# An antibody Fv on a YCII-related domain

The surface we are covering belongs to a YCII-related domain-containing protein from Oceanospirillales. It is built from helices and a neighbouring loop, with acidic side chains scattered among aromatic and other nonpolar ones. Every structure and binding change here is a computational prediction, not an observation.

Here is the target: MRLACIFTDKIEMNEHRKMYGSDHLNYLKENNKEILIGGGFRDEVDGQFVGGMWILEVASFERATELIENDPYFVPELRSYKLKLWGKACDEPVVL

And here is the starting antibody Fv: VH: EVQLQQSGTVLARPGTSVKMSCKASGYTFTIYHMHWVKQRPGQGLEWIGSINPGSGDTNYKQKFKGKAKLTAVTSASTAYMEVNSLTNEDSAVYYCTRGSRGSPFGYWGQGTLVTVSA VL: DIQMTQTTSSLSASLGDRVTIGCRASQDISLFLNWYQQKPDGAVRLLIYYAHLLVSGVPSRFSGSGSGTHFSLTISNLEQEDIGTYFCHQHSPGSNTFGSGTKLEIK

Here is the predicted structure of the unmutated complex.
Amino acid sequence: MRLACIFTDKIEMNEHRKMYGSDHLNYLKENNKEILIGGGFRDEVDGQFVGGMWILEVASFERATELIENDPYFVPELRSYKLKLWGKACDEPVVL
Amino acid sequence: EVQLQQSGTVLARPGTSVKMSCKASGYTFTIYHMHWVKQRPGQGLEWIGSINPGSGDTNYKQKFKGKAKLTAVTSASTAYMEVNSLTNEDSAVYYCTRGSRGSPFGYWGQGTLVTVSA
Amino acid sequence: DIQMTQTTSSLSASLGDRVTIGCRASQDISLFLNWYQQKPDGAVRLLIYYAHLLVSGVPSRFSGSGSGTHFSLTISNLEQEDIGTYFCHQHSPGSNTFGSGTKLEIK
Repeated sequence: MRLACIFTDKIEMNEHRKMYGSDHLNYLKENNKEILIGGGFRDEVDGQFVGGMWILEVASFERATELIENDPYFVPELRSYKLKLWGKACDEPVVL
Repeated sequence: EVQLQQSGTVLARPGTSVKMSCKASGYTFTIYHMHWVKQRPGQGLEWIGSINPGSGDTNYKQKFKGKAKLTAVTSASTAYMEVNSLTNEDSAVYYCTRGSRGSPFGYWGQGTLVTVSA
Repeated sequence: DIQMTQTTSSLSASLGDRVTIGCRASQDISLFLNWYQQKPDGAVRLLIYYAHLLVSGVPSRFSGSGSGTHFSLTISNLEQEDIGTYFCHQHSPGSNTFGSGTKLEIK
């Protein structure tokens, strides 16, 4: 199943990102068959991050939750998330 | 469960080198930095440096640059530290420790005792 | 370099007591302060990260508080297994500094 995960972060998360950024990138690389793409949200072009988004291909919601909560970025007091089933509107492949 | 198993006690002579190991299990070895911490007898804890096992990149506290060398073998899930030019000041327990969410020192090995004596 | 100061080097208390261990940073470190326990056999574990967040599996009688430059670890209802040395630690990019430790003994 394909899921979208939307992360919402508290301001303190930005210092956490600075400390654990390379661990987080390693985590995304090691799980890239299930975490298909991830990125950060900003409200302004030069602004700080306020959250992020993943698109996942996983067997279950339980597996998605496991991937999210094992991420070095995930501290429950700093980061929350919502999961939704998701699908491409069009069949054409996209390279970002 | 995360486990870090360190190599056994070392008796060494001044001017020699020691290479100690830290075998990791219970997680994907390449995700988290591995750190090393020194504790001399009756003293506190001192950070030595870290390695990113995924890239091999290292970072050292300034006083340990050229003194300690950190490496990792990903196929064996094992981190290593070599301490060269041993003196009595190098007699200590050396811990490997893995980062966690919120701390670089989330999980600890049992320590490796190094004793340097003539 | 950020210096971490634990002014109390040792502390003696009775079973069931509430004890508080202090830690001071030489500059503002926000909430980025951790607490560790070292057992008499040398085993070390993380108790609290980011000043007040309890690690899963650590007993709830441990709690942390403070921000900026002043921090404390509180152990309520002291138990025999709590014997050991407690270290505070600041973590920032490229910097890891421990306090000198506070040894806790049961009288």

Binder residues carry HC or LC, for heavy or light chain, and residues without a prefix are the target's. Numbering runs sequentially along each chain.

## The heavy-chain loops and the helical face

Assuming the binder acquires HC Gly54→Arg, HC Gly99→Leu and HC Arg101→Lys, the complex is predicted to be more stable. Neither glycine had a steady contact. Now HC Arg54, in CDR-H2, forms a salt bridge with Glu30, despite nearby Lys29, and HC Leu99, in CDR-H3, rests against Tyr20. HC Lys101 trades contacts with Glu69, Pro72 and Phe74 for a hydrogen bond to Asn70. Filling empty positions plausibly helps, and this variant becomes the running best.

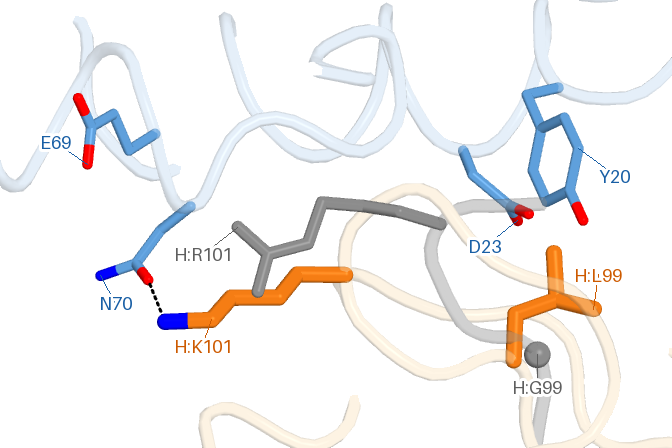
HC Arg101→Lys and HC Gly99→Leu near Tyr20, Asp23, Glu69 and Asn70, with the old binder laid onto the new pose, old side chains gray, new ones orange and target residues blue. The close-ups each come from a single predicted structure, whose polar contacts are dashed; the text counts only contacts that most of the models share.

If HC Thr30→Val, HC Asn52→Thr, HC Gly102→Ala and LC Phe32→Met are made, binding is likely to be poorer. Valine has no hydroxyl to bond with Glu30, and HC Thr52 gives up the hydrogen bond to Asn26. HC Ala102 only grazes Tyr20, while LC Met32, in CDR-L1, loses the ring's packing on Glu15 and Met19. We leave these behind.

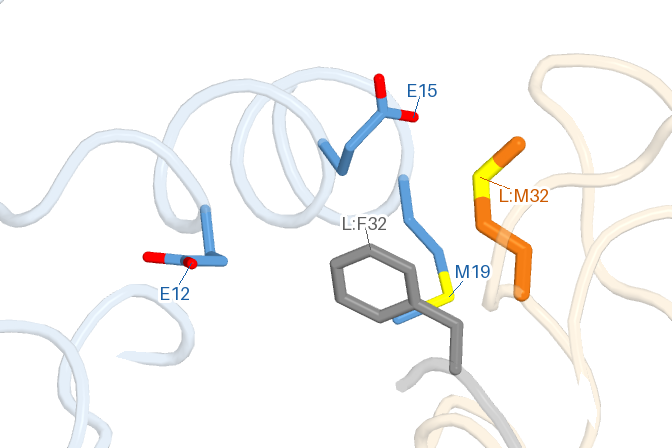
LC Phe32→Met beside Glu12, Glu15 and Met19.

Here's what HC His33→Gln and LC Leu53→Thr do: they raise predicted affinity. The glutamine, in CDR-H1, stays against Asp23 and hydrogen-bonds to Ser22. In CDR-L2, threonine adds a hydrogen bond to Glu77, which leucine could only lean on. Polar partners seem to suit these polar spots, and both changes stay.

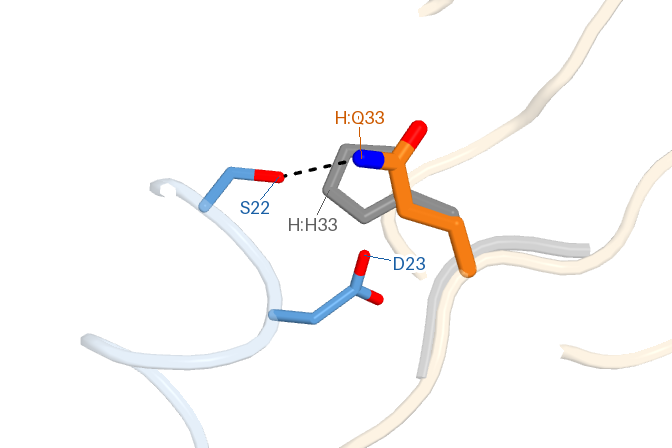
HC His33→Gln beside Ser22 and Asp23.

## CDR-L3 and the surface around Tyr20

Assuming the binder acquires HC Tyr32→Phe and LC His91→Glu, the modelled complex is more stable. HC Phe32 keeps Pro72 but loses a hydrogen bond to the Asn70 backbone. LC Glu91 does what histidine did, touching Met19 and bonding to Tyr20. HC Gln33 gains a bond to Asp23, but other contacts go, so the gain has no clear explanation. We keep both.

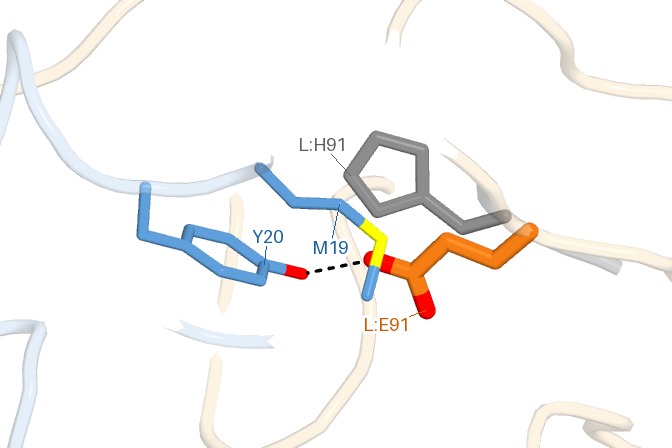
LC His91→Glu beside Met19 and Tyr20.

If HC Arg54→Tyr, HC Leu99→Phe, LC Glu91→Gln and LC Ser92→Ala are made, binding is likely to be far poorer. The variant has no reliable pose, so we cannot read its contacts. Tyrosine cannot keep the salt bridge to Glu30, and phenylalanine may crowd Tyr20, but those are guesses. The running best stands.

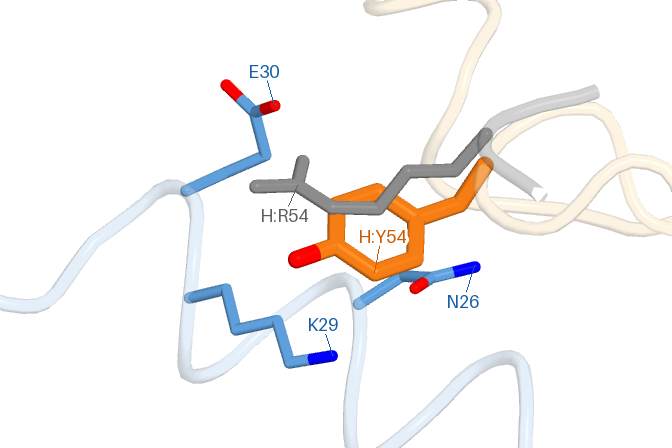
HC Arg54→Tyr near Asn26, Lys29 and Glu30, with the variant laid onto the earlier design's pose.

Here's what HC Met34→Ile, HC Ser100→Gly, LC Ser92→Tyr and LC Pro93→Ser do: they raise predicted affinity. Neither new heavy-chain residue has a steady contact. In CDR-L3, LC Tyr92 lies against Glu15, which serine only brushed, and LC Ser93 swaps proline's packing on Glu15, Lys18 and Met19 for a backbone hydrogen bond to Glu15. A better fit there may be the reason. All four go forward.

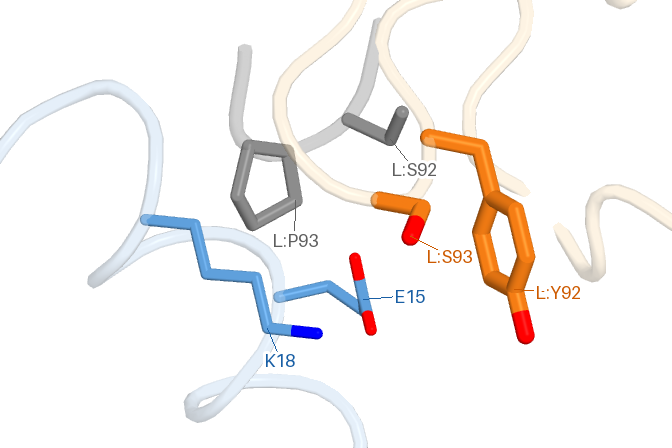
LC Pro93→Ser and LC Ser92→Tyr near Glu15 and Lys18, with the old binder laid onto the new pose.

Assuming the binder acquires HC Ser103→Gly and LC Asn96→Thr, we expect the complex to be about as stable as before. A backbone hydrogen bond to Tyr20 disappears, and LC Thr96 skims Met19 just as asparagine did. That bond appears dispensable, but neither change is kept.

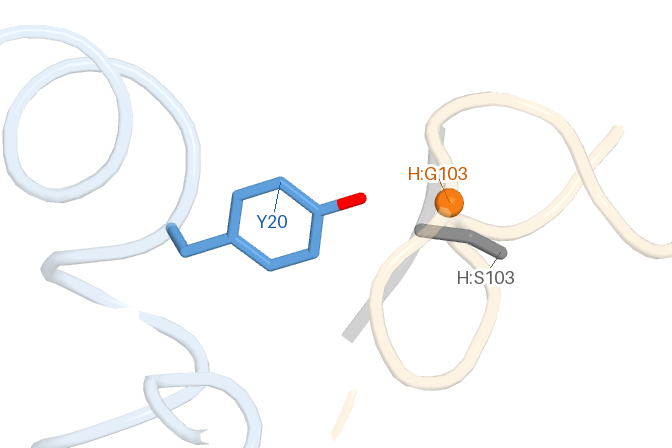
HC Ser103→Gly beside Tyr20.

If HC Phe32→Trp and LC Asn96→Arg are made, binding is likely to be poorer. Tryptophan adds Tyr20 to the contacts with Asp23 and Pro72, and arginine reaches Met19. Yet LC Tyr50 comes off His16 and Val75, and HC Asn52 loses its bond to Ser22. Perhaps the extra bulk shifts the fit. We drop both.

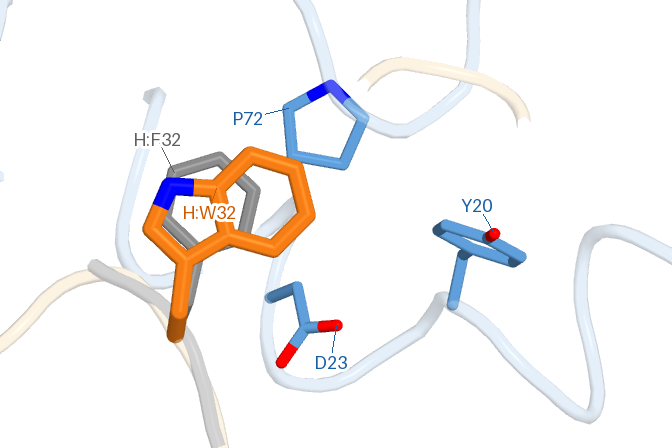
HC Phe32→Trp among Tyr20, Asp23 and Pro72.

Here's what HC Ser55→Asn, HC Pro104→Gly and LC Ser95→Pro do: they raise predicted affinity. None of the new residues steadily touches the target, and the old proline only brushed Tyr20. Elsewhere, HC Leu99 gains Pro72, LC Phe32 gains Leu78 and LC Tyr50 gains Glu77, while some contacts at Ser22 and Asp23 fade. The effect may come through loop shape. This becomes the running best.

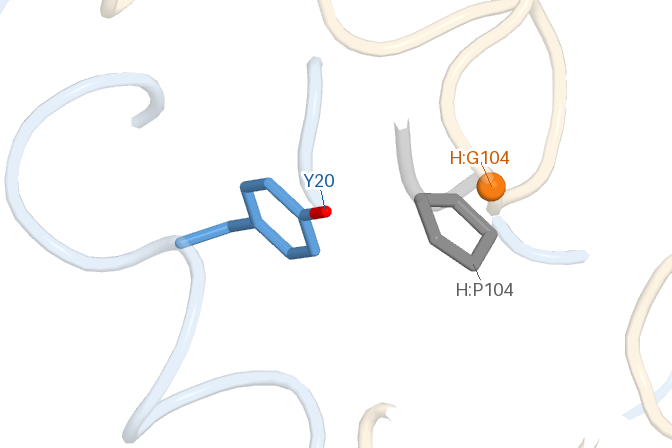
HC Pro104→Gly beside Tyr20.

## The Asn26–Glu30 patch and the Pro72 loop

Assuming the binder acquires HC Arg54→Tyr, HC Leu99→His, HC Lys101→Arg and LC Glu91→Gln, the predicted complex is far less stable. HC Tyr54 still covers Asn26 and Lys29, but the Glu30 salt bridge is gone. HC His99 exchanges Pro72 for a hydrogen bond to Asp23, HC Arg101 pairs with Glu69, and LC Gln91 keeps the bond to Tyr20. The new polar contacts apparently cannot repay the losses, and we keep nothing.

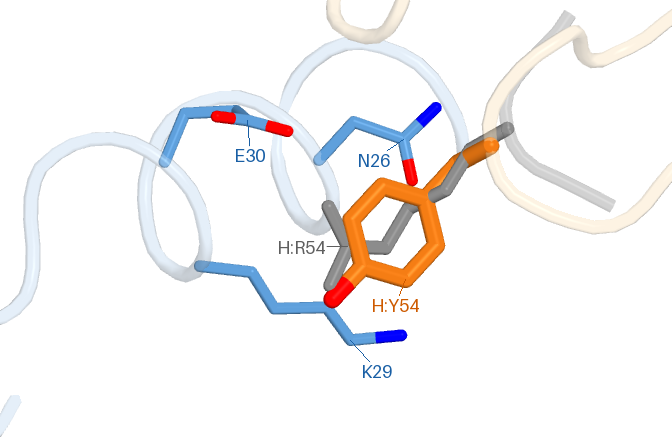
HC Arg54→Tyr beside Asn26, Lys29 and Glu30.

If HC Phe32→Tyr, LC Ser93→Pro and LC Pro95→Ser are made, binding is likely to be far poorer. Each restores a starting residue. HC Tyr32 still sits on Pro72, LC Pro93 packs against Lys18 and Met19, and LC Ser95 makes no steady contact. The light chain loses contacts at Glu77 and Leu78, which again hints at loop shape, though that hardly explains so large a drop. The running best is unchanged.

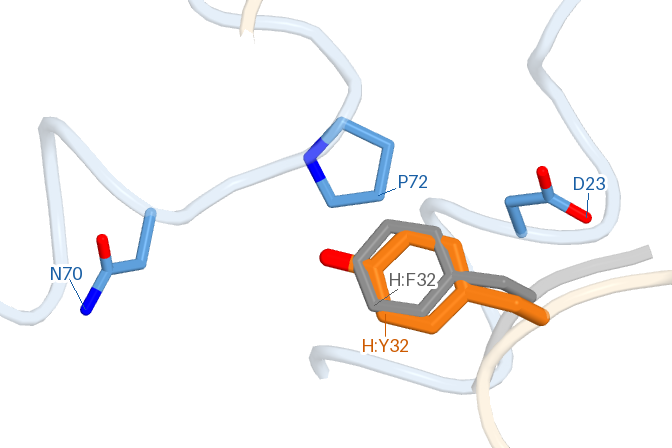
HC Phe32→Tyr near Asp23, Asn70 and Pro72.

Here's what HC Ile31→Glu, HC Phe32→Thr, HC Leu99→Met and LC Tyr50→Trp do: they sharply lower predicted affinity. CDR-H1 loses its packing on Tyr27, Glu30 and Pro72, and the new glutamate brings negative charge near Asp23 and Glu30. HC Met99 retains leucine's partners and adds Asp23, while LC Trp50 moves from Glu77 and Leu78 to Phe74, Val75 and Pro76. Stripping CDR-H1 of nonpolar side chains is a plausible cause. We discard the variant.

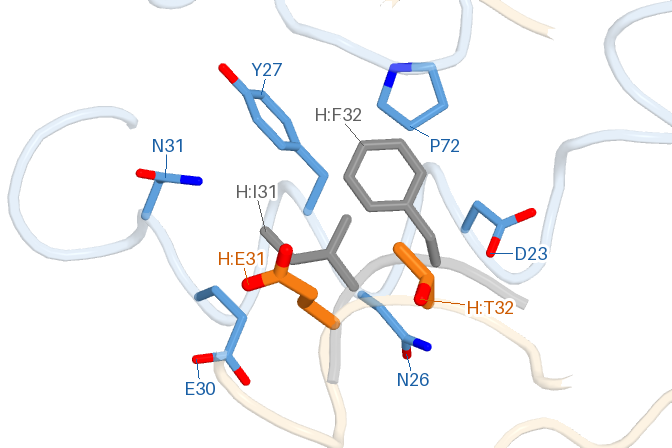
HC Ile31→Glu and HC Phe32→Thr near Asp23, Asn26, Tyr27, Glu30 and Pro72.

Assuming the binder acquires HC Phe32→Asn, HC Arg54→Glu, HC Ser103→Met and LC Tyr92→Phe, we expect a far less stable complex. HC Asn32 leaves Pro72 to bond with Asp23. HC Glu54 pairs with Lys29 instead of Glu30, and HC Thr30 loses its bond to Glu30 too. HC Met103 settles on His16 and Val75, and LC Phe92 stays on Glu15. Glu30 may be the more valuable charged partner. None of this is kept.

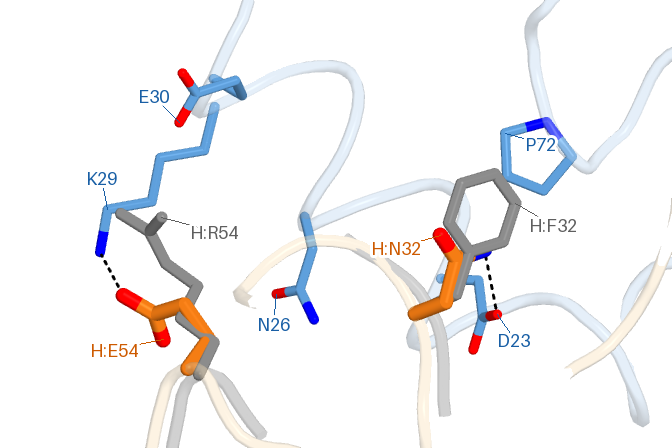
HC Arg54→Glu and HC Phe32→Asn near Asp23, Asn26, Lys29, Glu30 and Pro72.

If HC Asn52→Thr and LC Tyr49→His are made, binding is likely to be far poorer. Threonine touches Asn26 but again makes no hydrogen bond, perhaps for lack of reach. In the framework, LC His49 loses tyrosine's contact with Glu77, and elsewhere HC Phe32 slips off Pro72. Either change could be responsible, and both are dropped.

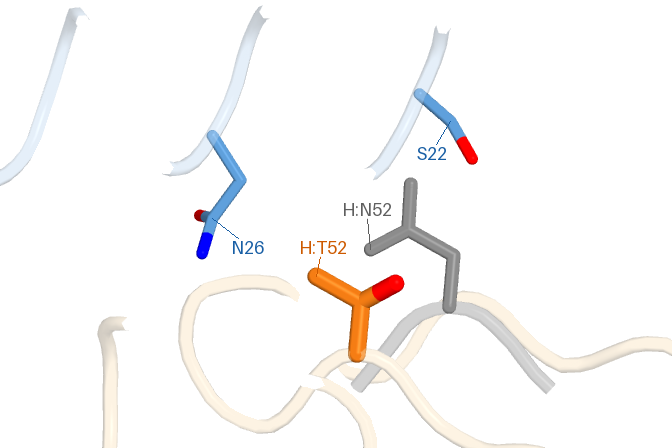
HC Asn52→Thr beside Ser22 and Asn26.

Here's what HC Asn52→Asp, HC Leu99→Asn and LC Phe32→Leu do: they sharply lower predicted affinity. Aspartate bonds to both Ser22 and Asn26, but adds charge to an acidic neighbourhood, and HC Gln33 loses contacts with Asp23. HC Asn99 keeps Tyr20 but not Pro72. LC Leu32 holds Glu15 and picks up Met19, while letting go of Glu12 and Leu78. Lost nonpolar coverage may contribute, and the running best stands.

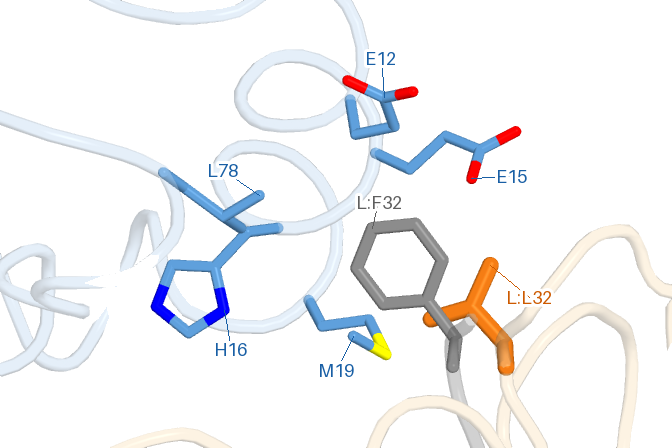
LC Phe32→Leu among Glu12, Glu15, His16, Met19 and Leu78.

## What this target wants

The best design overall is the variant that introduced HC Asn55, HC Gly104 and LC Pro95 on top of the earlier gains. It is predicted to bind far better than the start, with a confidently modelled interface.

Here is its sequence: VH: EVQLQQSGTVLARPGTSVKMSCKASGYTFTIFQIHWVKQRPGQGLEWIGSINPRNGDTNYKQKFKGKAKLTAVTSASTAYMEVNSLTNEDSAVYYCTRLGKGSGFGYWGQGTLVTVSA VL: DIQMTQTTSSLSASLGDRVTIGCRASQDISLFLNWYQQKPDGAVRLLIYYAHTLVSGVPSRFSGSGSGTHFSLTISNLEQEDIGTYFCHQEYSGPNTFGSGTKLEIK

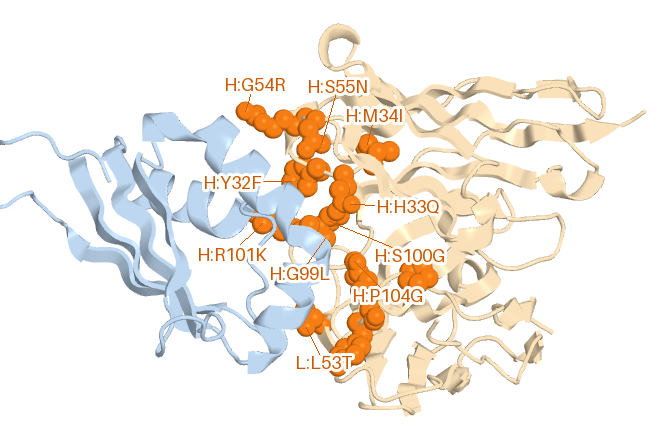
The whole final complex, with the target pale blue, the binder pale orange and side chains that differ from the start as orange spheres.

Every variant combines changes, so each single-position preference is an inference. Along the helical face, the predictions favor a positive HC Arg54 and a hydroxyl at HC Thr30 for Glu30, with neutral amides at HC Asn52 for Asn26 and HC Gln33 for Asp23. They favor nonpolar packing from HC Ile31 on Tyr27, HC Phe32 on Pro72, and HC Leu99 across Tyr20 and Pro72.

On the light chain, they favor aromatic rings at LC Phe32, LC Tyr49, LC Tyr50 and LC Tyr92, covering Glu12, Glu15, Glu77 and Leu78. Hydrogen bonds come from LC Thr53 to Glu77 and LC Glu91 to Tyr20, and loop residues such as HC Gly104 and LC Pro95 may matter without touching the target.

The predictions argue against new acidic residues near Asp23 and Glu30, against trading the packing on Pro72 for polar contacts, and against adding bulk just to touch more of the surface.